# Substitutions in a minibinder against a DUF4142 protein

The target was a DUF4142 domain-containing protein from Flavobacteriales.

Target sequence: MKSIGLLIFIFLFLTSCTGETAIDYNDTIIKPQLKIVEQMDSIFIPENSYATIQKHRKKLVETAESGLEETQILSDFQGNETFKKSAVDYFTYVKTYFGETPGIDSILYKFNSPERLKSLSEGVYKDTQGHFNRFLELENNLLSEQQKFAVEFNLKLDYRQLETP

Starting binder: SKVNFDLIDKYIIAFNISILQALVAPADDDDDDEEFEEAIEELLGLLEELEDTDDEDEYVEILLEIFRSAFKFMKLIVGRYIIR

All structures and binding changes were computational predictions, not measurements.

## The C-terminal strand and helical contacts

Y81R, in the binder's strand, was a predicted improvement and became the current lead. Tyrosine had packed against target L143, Q146, Q147 and L157, whereas arginine only grazed target L157, R160 and L162. These sparser contacts did not explain the gain.

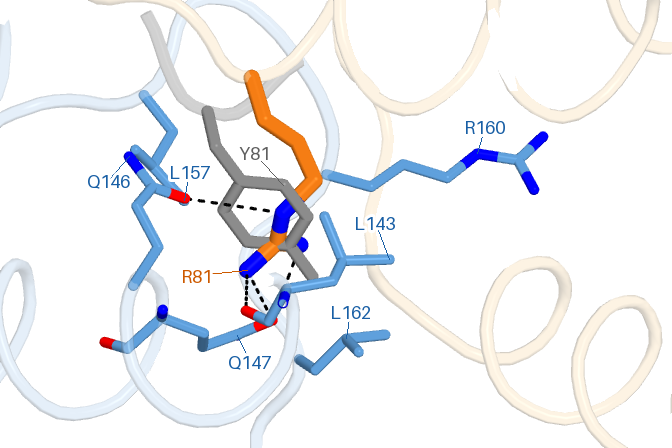
Y81R is shown with target L143, Q146, Q147, L157, R160 and L162 (old side chain gray, new orange, target residues blue). The close-ups each come from a single predicted structure, whose polar contacts are dashed; some don't hold up in repeat predictions, and the text doesn't count them.

Against the current lead, R68T with V78T was predicted to give a poorer binder. In helix 3, R68 had hydrogen-bonded to the backbone of target F44 and N112, which the shorter threonine did not reach. That loss may have outweighed new hydrogen bonds from T78 to target Q33 and E139.

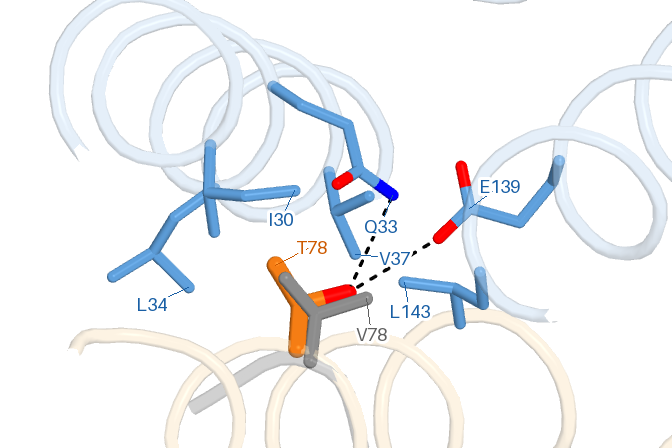
V78T is shown with target Q33, L34, V37 and E139.

With V3Y and S18L in helix 1, the modelled hold was neither appreciably tighter nor looser. Y3 gained hydrogen bonds to the backbone of target L117, K118 and L120, while L18 traded a hydrogen bond to target N140 for packing. The effects may have cancelled, and neither substitution was kept.

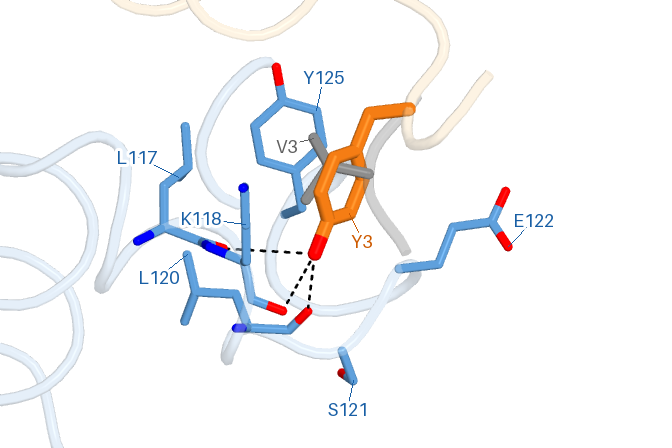
V3Y is shown with target L117, K118, L120 and Y125.

The A22N, R68M and R80L mutant had lower predicted affinity than the current lead. M68 still packed on target F44 and P46 but lacked arginine's hydrogen bonds, again suggesting that the polar tip mattered. However, L80 also lost packing on target Y159, and N22 only brushed target N140.

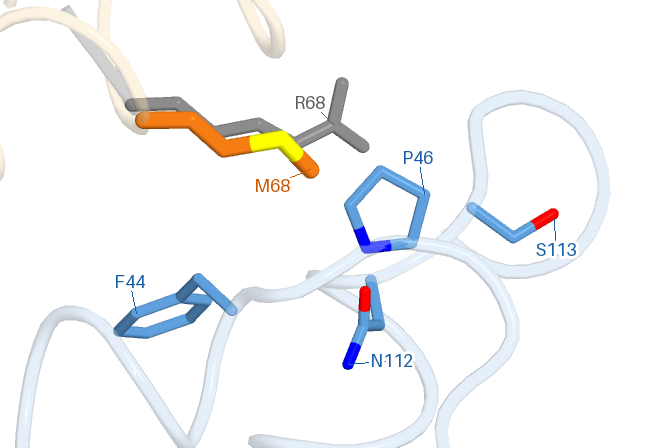
R68M is shown with target F44, P46 and N112.

D32S with K75E left the computed hold about as it was, and the pair was dropped. Binder K75 had formed a salt bridge with target D41, whereas glutamate put like charge beside target D41 and E38. S32 lost a marginal contact with target Y159. New contacts along the binder's strand may have offset the repulsion.

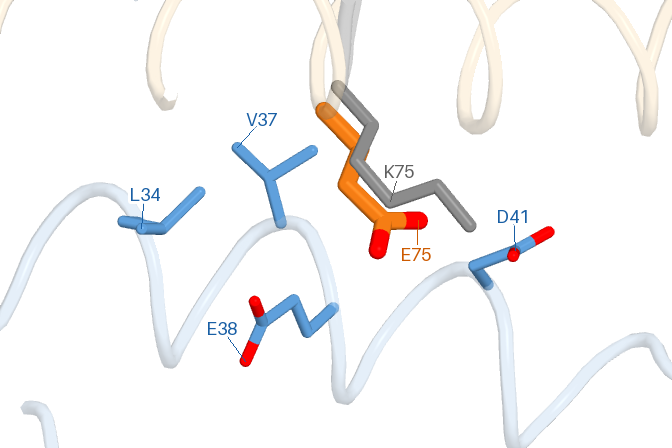
K75E is shown with target V37, E38 and D41.

D52N with R81I was a predicted setback. Binder position 52 had no steady contact in either form. I81 packed on target I30 and Q146 and the binder shifted, suggesting that a branched hydrophobic residue suited this partly polar site less well than arginine.

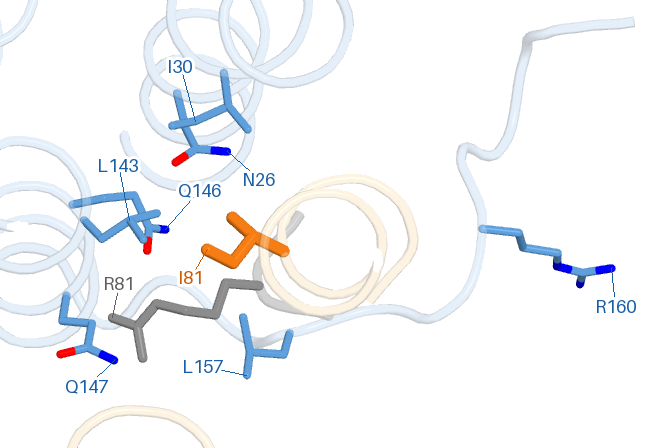
R81I is shown with target I30, Q146, L157 and R160.

Combining A22R, V78M and R84Q was also predicted to make a poorer binder. Binder positions 22 and 84 made no steady contacts before or after. M78 retained target Q33 and L34 and added L143, but binder M74 lost target L136, so the longer side chain may have disturbed nearby packing.

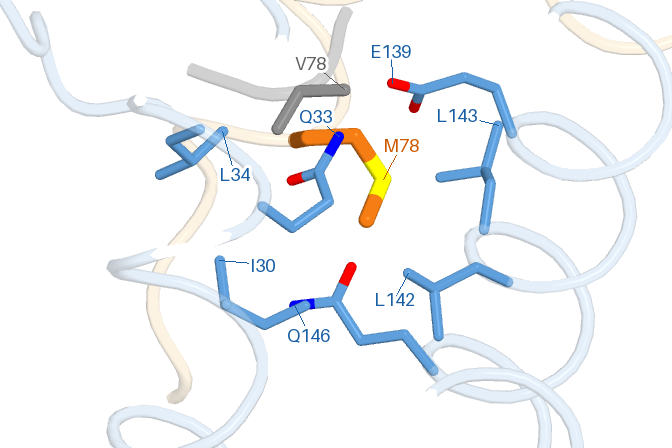
V78M is shown with target Q33, L34 and L143.

## Helix 3 and its junction with the strand

L64A loosened the modelled hold. Leucine had packed against target S113, P114 and L117, while alanine made only faint contact with the latter two. As a lone substitution, it indicated that this largely nonpolar patch needed more bulk than a methyl group.

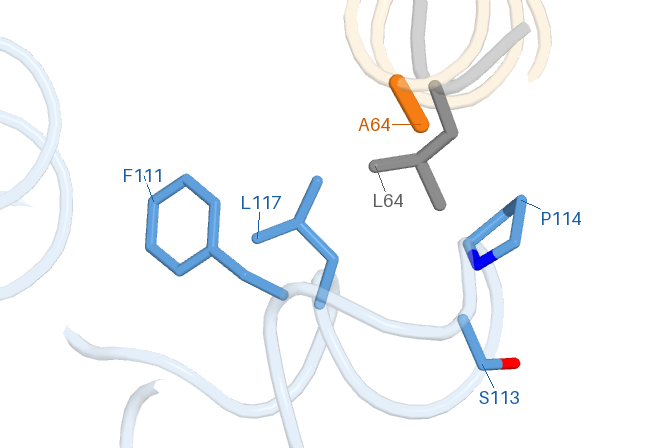
L64A is shown with target S113, P114 and L117.

Predicted affinity was lower for the M74R and G79S mutant. R74 kept methionine's packing and added a salt bridge to target E139, and S79 packed on target Q161. However, binder R68 lost its hydrogen bond to target F44, and binder V78 lost target L34. The new charge pair may have come at the expense of the helix's fit.

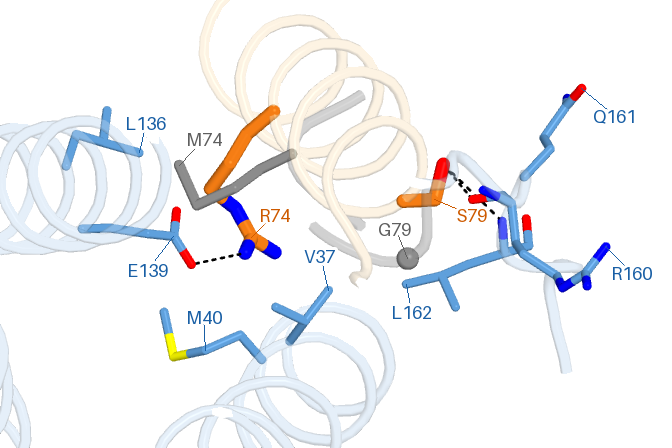
M74R and G79S are shown with target V37, L136, E139 and Q161.

I8H with R81F left the computed hold looser. H8 lost isoleucine's light contacts with target Y125 and Q129. F81 packed on target L143, Q146, Q147 and L157, much as the original tyrosine had, consistent with arginine being preferred here despite an aromatic ring's fuller packing.

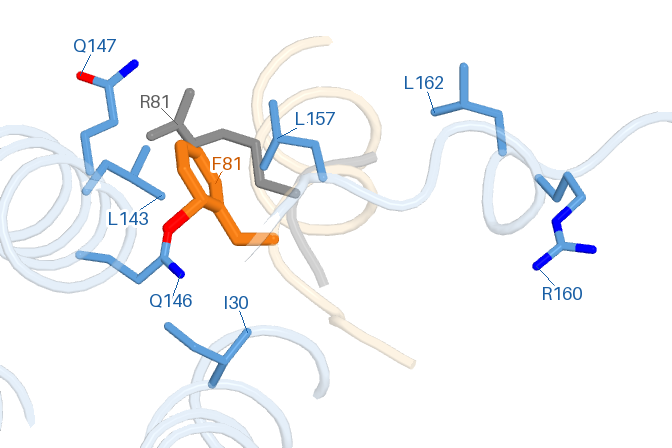
R81F is shown with target L143, Q146, Q147 and L157.

G79Y with R84E was a roughly neutral change in the predictions and was not retained. Y79 packed on target L34, which glycine had only skimmed, and the previously unengaged position 84 formed a salt bridge with target R160. The binder also shifted, and the added contacts brought no clear benefit.

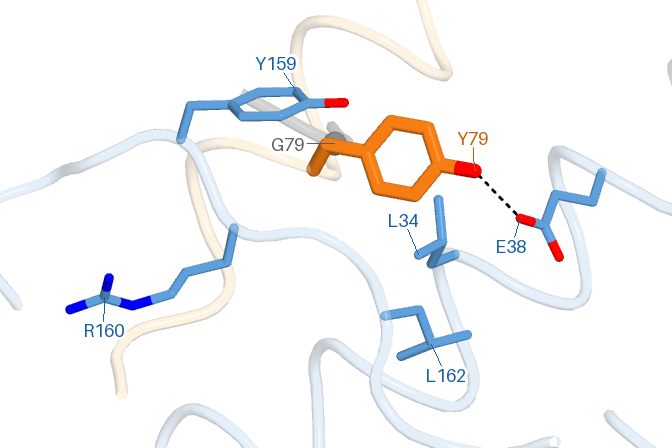
G79Y is shown with target L34, E38 and R160.

## The face of helix 3 and the strand pairing

F67Y with M74Q was predicted to give a better binder, and this mutant became the current lead. F67 had packed on target F44 and F132. Tyrosine kept F132, added target F111, Q129 and L136, and hydrogen-bonded to target N133, so its ring and hydroxyl plausibly suited this mixed surface. Q74 kept most of methionine's packing, and the two contributions were not separated.

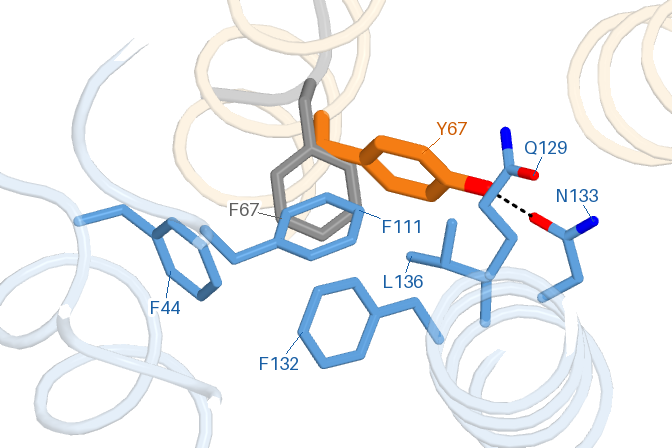
F67Y is shown with target F44, F111, Q129, F132, N133 and L136.

With L63I, Y67E and L76D, the predicted hold was far looser, and the binder could not be placed reliably. Beforehand, binder L63 had packed on target Y125, and binder L76 had grazed target Q161. Replacing Y67 with a charge beside hydrophobic target F111, F132 and L136 was a likely cause, though not an isolated one.

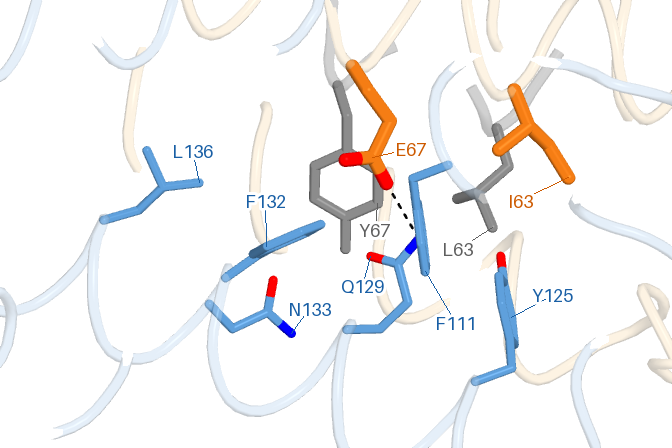
Y67E and L63I are shown with target F111, Y125, F132 and L136.

The V60L and R80H mutant had higher predicted affinity and replaced the current lead. V60 had contacted target P114 and L117, while the longer leucine packed on target L117, K118 and Y125. H80 exchanged arginine's contacts with target Q146, L157 and Y159 for Q161. The binder shifted and its K2 and D9 engaged the target, so the gain may have reflected overall seating.

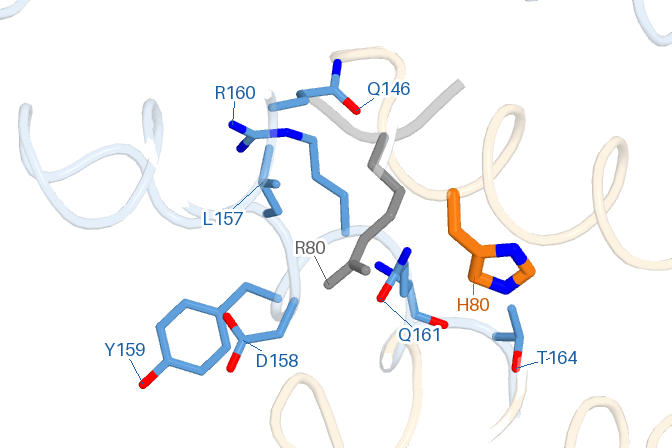
R80H is shown with target Q146, L157, Y159 and Q161.

L63I, I82N and I83L together tightened the computed hold and were carried forward. N82 gave up packing on target I30 and L34 and hydrogen-bonded to target D158, including backbone to backbone. L83 moved from target I23 and R160 to target N26, A150, L155 and L157. Better strand pairing was a plausible explanation. I63 only brushed target Y125 and Q129, and its presence here argued against it alone causing the earlier large loss.

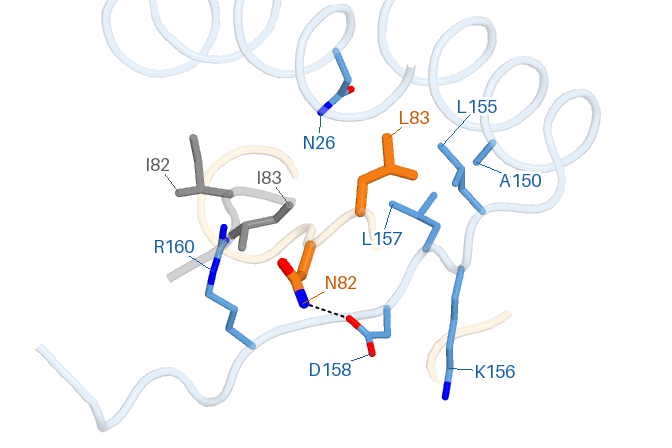
I83L and I82N are shown with target N26, A150, L155, L157 and D158, with the old binder laid onto the new pose.

## Helices 1 and 3

V3I with A70L was predicted to be about neutral and was not kept. Binder position 3 still had no steady contact, and L70 packed on target L136 as alanine had. The extra bulk found no new partner.

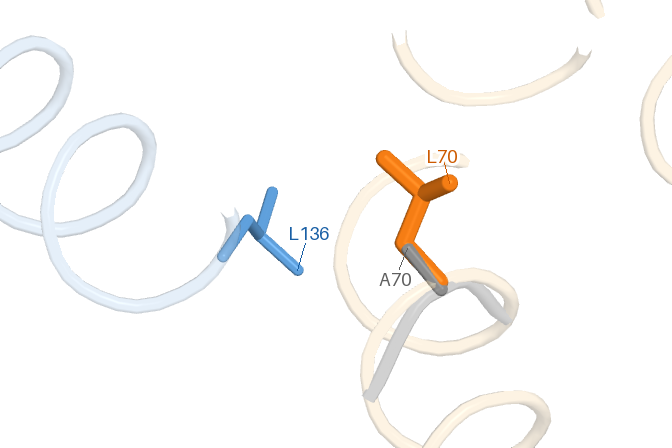
A70L is shown with target L136.

Against the current lead, N16L with E61K was predicted to give a poorer binder. N16 had hydrogen-bonded to target N140 and packed on target L136 and E137, whereas leucine made no steady contact. Position 61 packed on target P114 with either charge, making the lost amide the likelier cause.

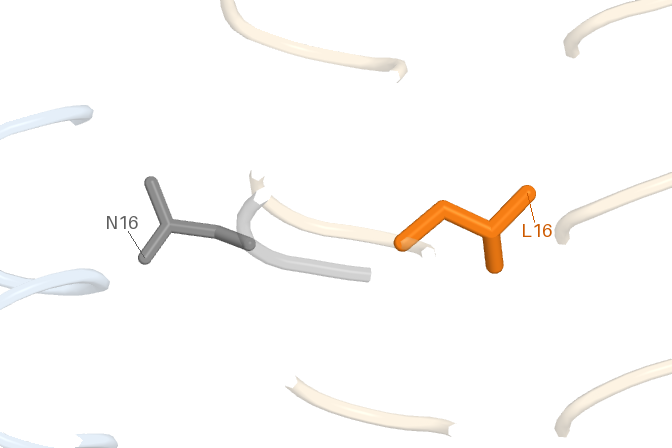
N16L is shown with the old binder laid onto the new pose and no target residue near enough to draw.

## What the target favored

The best design carried V60L, L63I, F67Y, M74Q, R80H, Y81R, I82N and I83L. It was predicted to bind far better than the starting binder, with a confidently modelled interface.

Best design: SKVNFDLIDKYIIAFNISILQALVAPADDDDDDEEFEEAIEELLGLLEELEDTDDEDEYLEIILEIYRSAFKFQKLIVGHRNLR

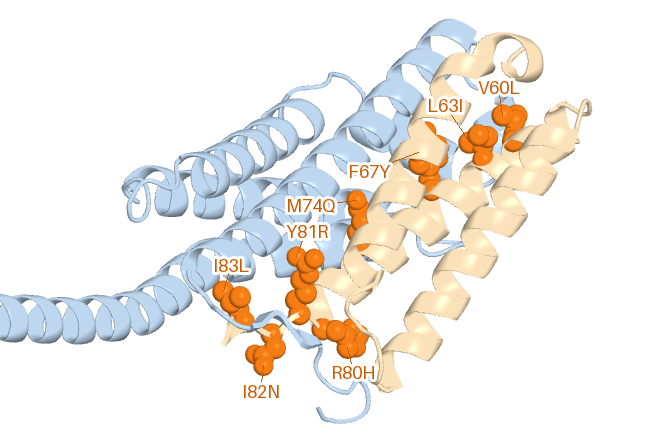
The whole complex is shown with the target pale blue, the binder pale orange and side chains that differ from the start as orange spheres.

Along binder helix 3, the predictions favored leucines at 60 and 64 against target P114 to Y125, and tyrosine at 67 between target F132 and N133. R68 bonded to the target backbone, and the unvaried F71 packed on target M40, F44 and F135. Binder amides N16 and Q74 both hydrogen-bonded to target N140.

Near the C-terminus, the predictions favored binder H80, N82 and R84 pairing with the backbone of target K156 to R160, with L83 on target L155 and L157. Arginine was preferred at binder position 81, where it ultimately hydrogen-bonded to target Q146, Q147 and Y159.

The predictions disfavored alanine at binder position 64 and tyrosine at 81. Less certainly, since they came in combinations, they also disfavored glutamate at 67, arginine at 74, isoleucine or phenylalanine at 81, and the tested replacements of N16, R68 and V78. Added contacts or salt bridges did not reliably improve predicted binding.